How does a small protein hold on to a surface that is partly oily and partly charged? That is the problem posed by the bacterial endoribonuclease YoeB, where leucines and aromatic rings lie alongside arginines, lysines and glutamates. A binder has to cover the former without stranding the latter. Nothing here was tested at the bench: structures and effects on binding alike are computed predictions.

The target: MIADKKVDAKIVSLIKDVQREPFSGLGKPEALKHELSGLWSRRITKEHRLVYSVSDQEIVIISCKFHY

The starting minibinder, 93 residues long: MKRLLRRAKKLAKKHGYDKVYDEDGKEFVLNSVNVLDLGDGSLAFQFNFHNEDVDEDDDDAYIDEYVVVPVPKGMSDEEILEEILRKLEKLFN

A model of the two together, with the target as the first chain:
Amino acid sequence: MIADKKVDAKIVSLIKDVQREPFSGLGKPEALKHELSGLWSRRITKEHRLVYSVSDQEIVIISCKFHY
Amino acid sequence: MKRLLRRAKKLAKKHGYDKVYDEDGKEFVLNSVNVLDLGDGSLAFQFNFHNEDVDEDDDDAYIDEYVVVPVPKGMSDEEILEEILRKLEKLFN
């Protein structure tokens, strides 16, 4: 429960920062390469990433949790 | 999917695709393999590499490499692993 609240708060913080400035800021924003070109990532935890796309009109969250 | 990810990690290690180096020559060793659903019928397999000499809370402690595998219906785990290996070979060579 406490760990979930910390992760949730981090995700919310990152999403707010993406909305403010999609290409820089918290979580070491990185443009993904090659077949993922056009997508961006920010670091949530050691290995978990917030992956999103940016267009002229909107930001779309692709994933914030790895598939189990 | 857990079995597939464990097999992908073993496959990368078997073929020598378990170490990457940054600009300074620091060695990062394969830590985990995870998967993201791209929503278009493709899976992105994340190979996460870790440098144990860097604080684990430091963003610079990890390098990610992704390979994308289109997964049409009926594709077997063996076929997915073959594609992962092919993509890793391109990435490392």
């Amino acid at each position: 429960m406490i760990a979930d609240k910390k992760v949730d708060a981090k995700i919310v913080s990152l999403i707010k920062d993406v909305q403010r400035e999609p290409f820089s800021g918290l979580g070491k924003p990185e443009a993904l390469k090659h077949e993922l070109s056009g997508l961006w990532s920010r670091r949530i935890t050691k290995e978990h990433r917030l992956v999103y796309s940016v267009s002229d009109q909107e930001i779309v969250i692709i994933s914030c949790k790895f598939h189990y | 999917m857990k079995r597939l990810l464990r097999r992908a990690k073993k496959l990368a290690k078997k073929h020598g695709y378990d170490k990457v180096y940054d600009e300074d020559g620091k060695e990062f060793v394969l830590n985990s393999v995870n998967v993201l659903d791209l929503g278009d019928g493709s899976l992105a397999f994340q190979f996460n590499f870790h440098n144990e000499d860097v604080d684990e809370d430091d963003d610079d402690a990890y390098i990610d490499e992704y390979v994308v595998v289109p997964v049409p219906k009926g594709m077997s785990d063996e076929e997915i692993l073959e594609e992962i290996l092919r993509k890793l070979e391109k990435l490392f060579n």

The binder presents mainly its strands and loops to YoeB. Each design mutates the best one so far, the incumbent, and is compared with it.

## Polar to hydrophobic

Binder N48, on strand 3, lies against target E47, and D64, on strand 4, forms a salt bridge with target R49. What happens with N48F+D64M?

The prediction is a loss, and the starting design stays. No reliable pose emerges. Methionine cannot balance arginine's charge, a plausible cause, though the phenylalanine may contribute.

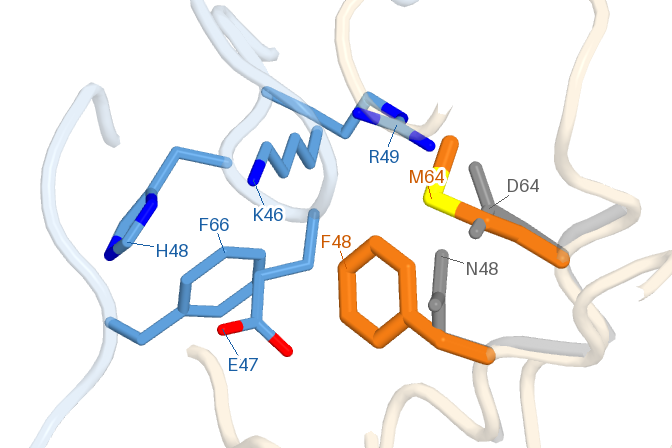
N48F+D64M is overlaid on the earlier pose near target E47 and R49, with old side chains gray, new ones orange and target residues blue. These views use one predicted model apiece and draw its polar contacts as dashes; the description keeps to bonds found in a majority of the models.

## Proline in a strand

Binder V35, on strand 2, only grazes target F66, while loop residue D40 has no lasting partner. How does V35P+D40N fare?

It brings a large predicted gain and becomes the incumbent. P35 nestles against target F66 and Y68, and Y68 also picks up packing from binder L5 and a hydrogen bond from binder N34. N40 remains unengaged. Proline's rigid ring often sits well on aromatic faces, making it the likelier cause, but the mutations are not tested separately.

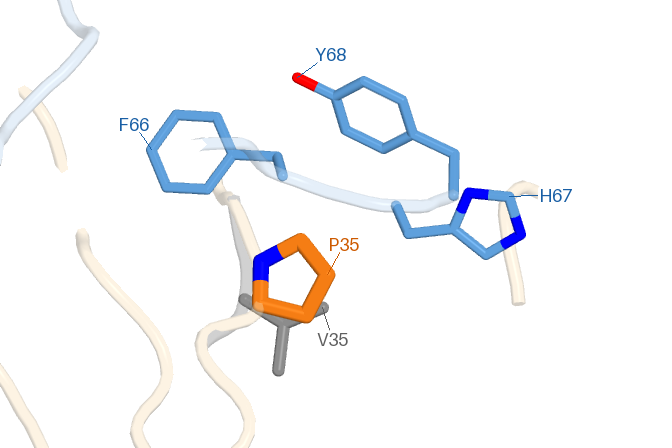
V35P is shown with target F66, H67 and Y68.

## Two acids

Binder loop residue D60 pairs with target K28, and E65, on strand 4, just brushes target K33. What should we expect from D60E+E65L?

A large loss is predicted, in a different pose. E60 hardly reaches target K65, and L65 rests on target I62. Keeping the charge does not keep the salt bridge; either the longer acid or the new oily surface might favor the shift.

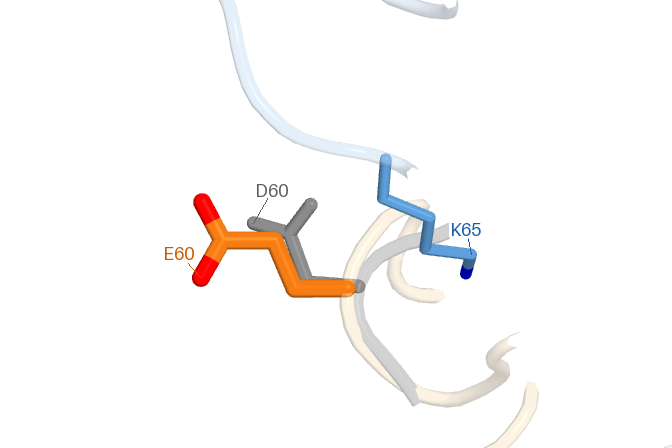
D60E appears near target K65, with the old binder overlaid on the new pose.

## Adding bulk

On strand 3, binder A44 sits against target L36; loop residue E56 both packs and pairs charges with target K46. What does A44V+E56F do?

It yields a predicted loss. F56 still lies along K46 but offers no salt bridge. V44, although larger, scarcely touches target L36, and binder L36 leaves target F66. The missing charge pair and a poorer fit could both matter.

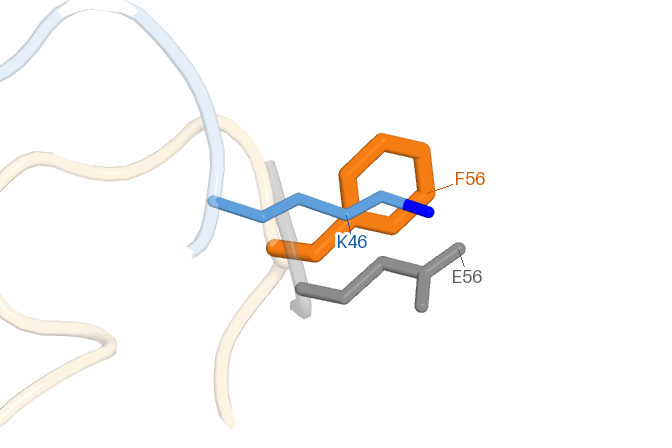
E56F is shown beside target K46.

## A leucine and a tyrosine

Binder L36, on strand 2, covers target V51, S63 and F66. On strand 4, Y62 packs with target K46 and makes a backbone hydrogen bond to R43. Where does L36D+Y62I lead?

To a large predicted loss. I62 keeps both interactions. D36 hydrogen-bonds to S63 but abandons V51 and F66, and binder N34 loses target F66 and Y68. New hydrogen bonds around target K46 and E47 do not compensate, probably because a charge now faces a hydrophobic patch.

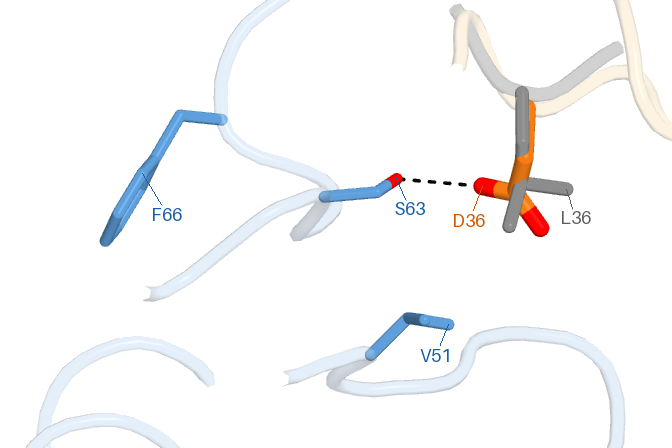
L36D is shown with target V51, S63 and F66.

## A different ring

Binder P35 rests on target F66 and Y68, and loop residue L38 on target L36. How does P35Y+L38V compare?

The pair registers a predicted loss. Y35 turns to target H67, packing there and forming a backbone-to-backbone hydrogen bond, while binder M1 and N34 lose their links to Y68. V38 barely reaches target L36. Both changes appear to loosen existing packing.

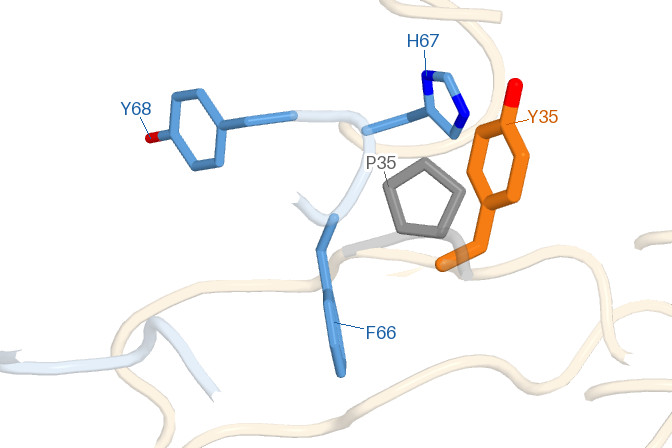
P35Y is shown with target F66, H67 and Y68.

## Two arginines

Binder Q46, on strand 3, hydrogen-bonds to the backbone of target E47 and touches F66. Binder Y66, on strand 4, covers target L32 and L36. What comes of Q46R+Y66R?

The predicted loss is large, and the binder finds no dependable pose. Arginine is presumably a poor cover for leucines, and added positive charge near target R49 may also hurt.

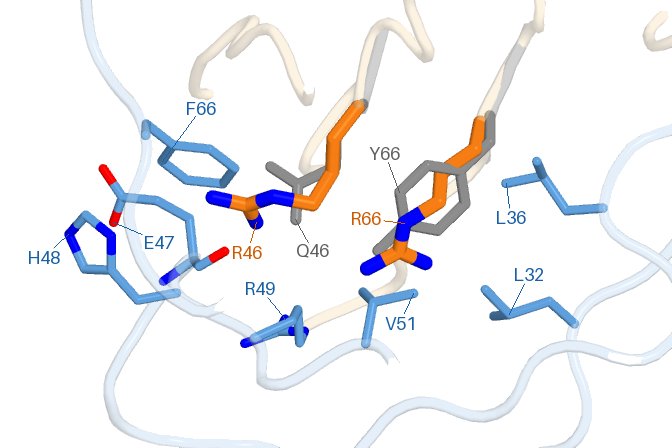
Q46R+Y66R is overlaid on the earlier pose near target L32, L36, E47, R49 and F66.

## One carbon each way

Binder L5, on helix 1, meets target Y68, and V68, on strand 4, meets target E35 and L36. What about the conservative L5V+V68I?

Even this gives a predicted loss. I68 keeps its partners, but V5 falls almost out of reach of Y68, and binder L36 slips off target V51 and S63. The fit seems sensitive to small changes in size.

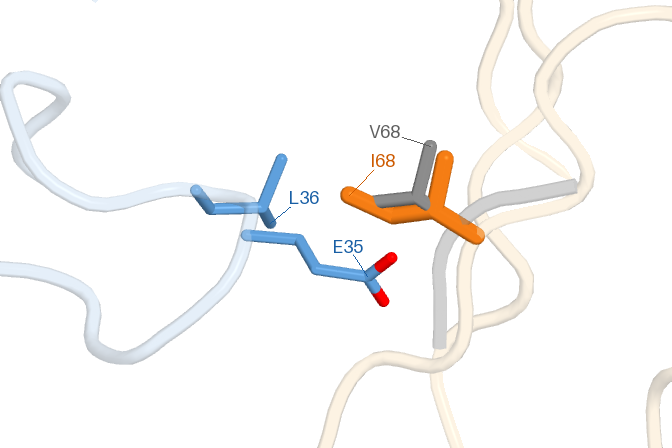
V68I is shown with target E35 and L36.

## Neighbors on strand 2

Binder N34 packs with target F66 and hydrogen-bonds to Y68, while P35 touches both rings. What follows from N34M+P35E?

A predicted loss follows. M34 moves to target E47 and H48, and E35 finds no stable partner. The binder adds hydrogen bonds near target K46 and E47, but these apparently cannot replace its hold on the rings.

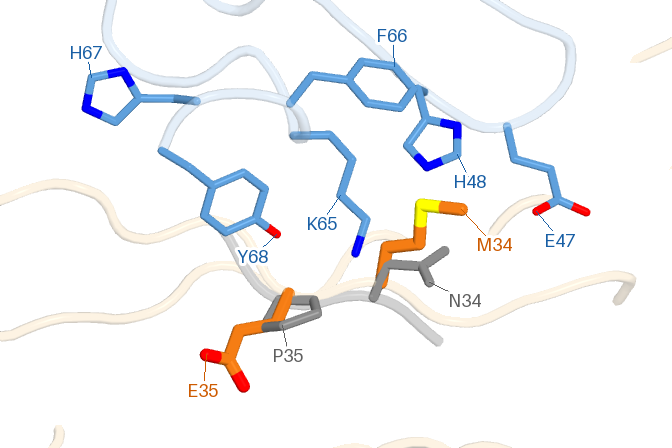
N34M+P35E is shown among target E47, H48, F66, H67 and Y68.

## Two phenylalanines

Binder L38 leans on target L36, and K87, on helix 2, forms a salt bridge with target E35. Which way does L38F+K87F go?

Toward a large predicted loss. F38 reaches more widely, across target L36, L39 and I62, but F87 engages nothing steadily. Binder M1 also loses target Y68, and binder L36 loses S63. The broken salt bridge may be responsible, or the bulkier residue 38 may displace its neighbors.

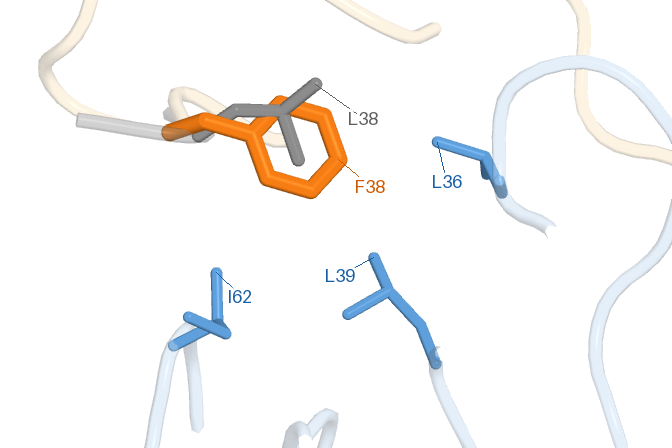
L38F is shown with target L36, L39 and I62.

## Valine and lysine

Binder M1, at the chain's start, touches target Y68, and binder Y66 lies over target L32 and L36. What is the effect of M1V+Y66K?

The binder changes pose, with a large predicted loss. V1 has no lasting contact, and K66 lands on target C64. As with arginine, a charge at 66 seems ill suited to the leucines, although neither substitution is tried alone.

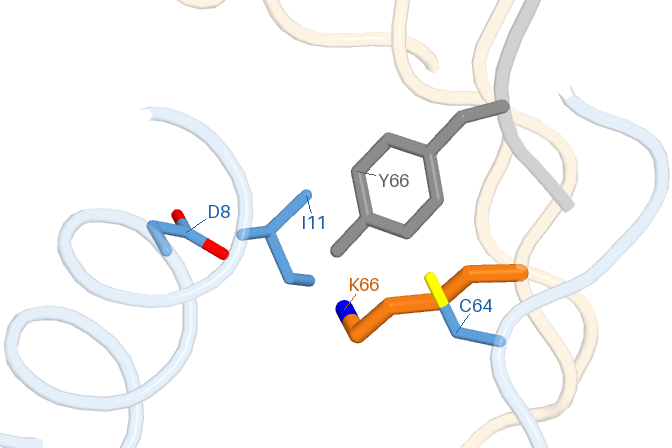
Y66K appears near target D8, I11 and C64, with the old binder overlaid on the new pose.

## A lysine and a shorter acid

Binder Q46 contacts target F66 and the E47 backbone, whereas binder E65 only skims target K33. How does Q46K+E65D turn out?

It incurs a large predicted loss and docks differently. Binder K46 forms a salt bridge with target D8, and D65 hydrogen-bonds to the backbone of target C64. Both designs with a positive residue 46 give up the original pose, suggesting that neutral glutamine fits better, though each carries another mutation.

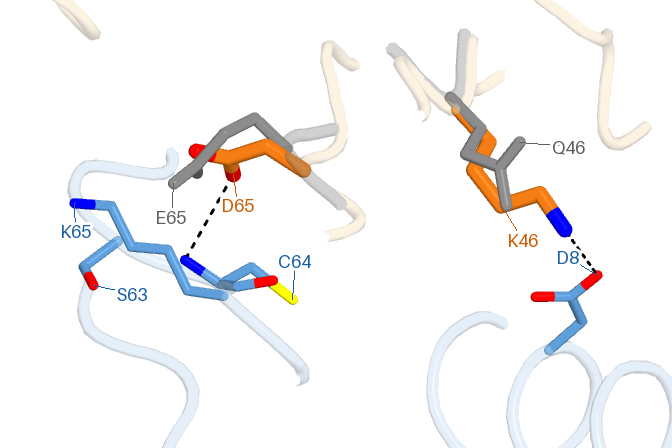
Q46K+E65D appears near target D8 and C64, with the old binder overlaid on the new pose.

## Glutamate and glycine

Binder M1 rests on target Y68; Y62 packs with target K46 and bonds to R43 through its backbone. Since glycine has that backbone too, what does M1E+Y62G do?

It produces a large predicted loss, with no trustworthy pose. Glycine removes the packing and may make strand 4 too flexible, while glutamate is a doubtful substitute for methionine against a ring.

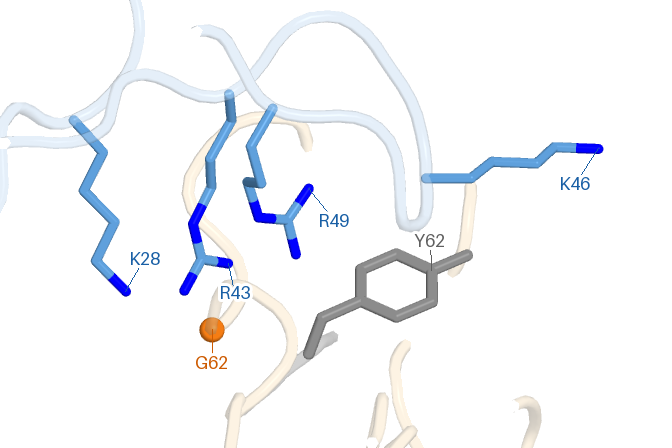
Y62G is overlaid on the earlier pose near target K28, R43, K46 and R49.

## Away from the interface

Neither binder H50, on strand 3, nor E83, on helix 2, consistently touches the target. What might H50F+E83K change?

It delivers a predicted gain and becomes the incumbent. Neither new residue engages YoeB, and binder L36 even loses target F66, so the contacts do not explain the result. An effect on the binder's own fold or charge is possible.

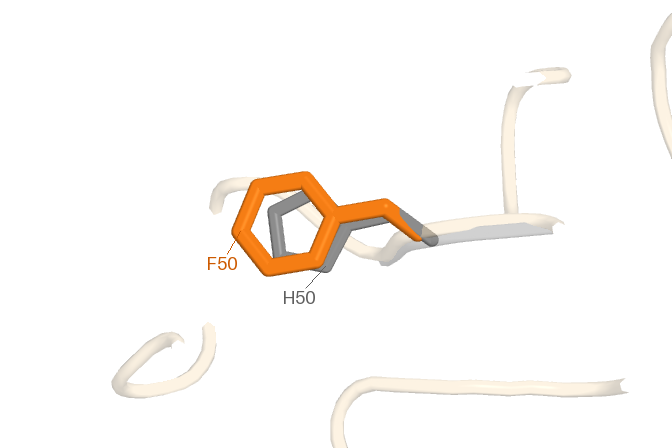
H50F is shown, with no target residue close enough to draw.

## Charges at the rim

Binder K2, on helix 1, lies against target Y68, and D37, on strand 2, grazes target I62. How does K2Y+D37N do?

The result is a predicted loss. Y2 makes no steady contact, and N37 merely brushes target I62 and H67. Lysine's flexible carbon chain may reach Y68 where a stiff ring cannot.

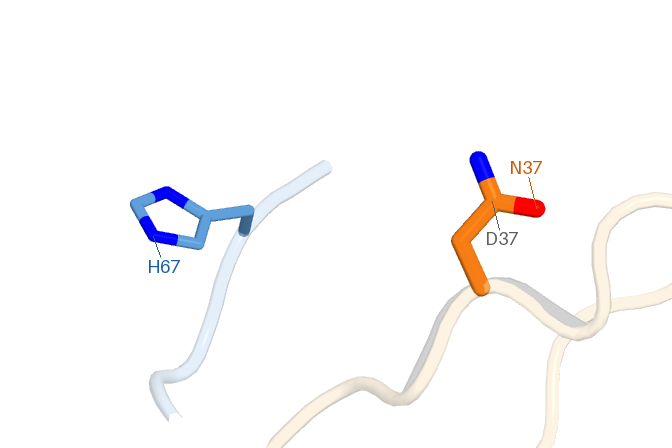
D37N is shown near target H67.

## Smaller side chains

Binder L11, on helix 1, has no regular target partner, while P35 sits on target F66 and Y68. What do we get from L11V+P35A?

We get a predicted loss. V11 stays uninvolved. Like tyrosine earlier, A35 packs with target H67 and bonds to its backbone. Binder N34 trades its hydrogen bond to Y68 for packing, and M1 and K2 leave that ring. Despite added packing by binder L36, the arrangement around proline seems preferable.

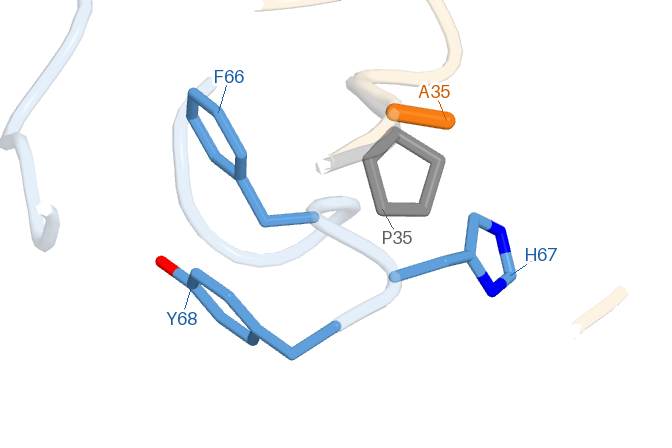
P35A is shown with target F66, H67 and Y68.

## What the predictions favor

The best design carries V35P+D40N+H50F+E83K, a large predicted gain over the start, with a confidently modelled interface.

Its sequence: MKRLLRRAKKLAKKHGYDKVYDEDGKEFVLNSVNPLDLGNGSLAFQFNFFNEDVDEDDDDAYIDEYVVVPVPKGMSDEEILEKILRKLEKLFN

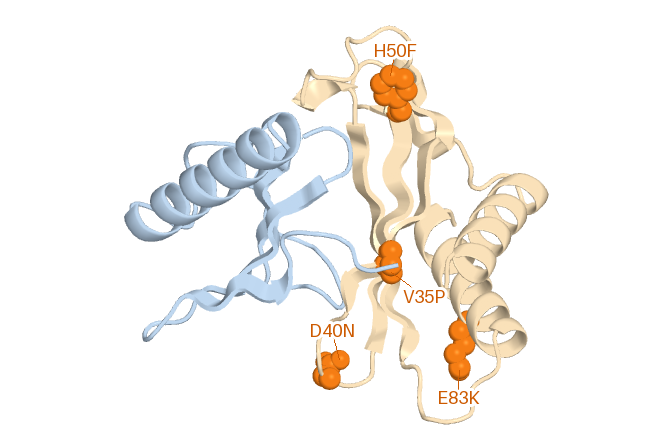
The final complex shows the target in pale blue, the binder in pale orange and the mutated side chains as orange spheres.

So what does YoeB want? Because mutations come in pairs, each preference is an inference. At target F66 and Y68, the predictions favor binder P35 beside a hydrogen-bonding N34, with M1, K2 and L5 gathered around Y68. They favor leucine at binder 36 over target V51 and S63, and closely fitted L38, A44, Y66 and V68 around target L36.

At the polar margin, they favor neutral Q46 and N48 by target E47, and Y62 against target R43 and K46. Charges should stay complementary: binder E56, D60 and D64 facing target K46, K28 and R49, and binder K87 facing target E35.

They disfavor charges at binder 36 and 66, a positive residue at 46, glycine at 62, and trading salt bridges for hydrophobic bulk.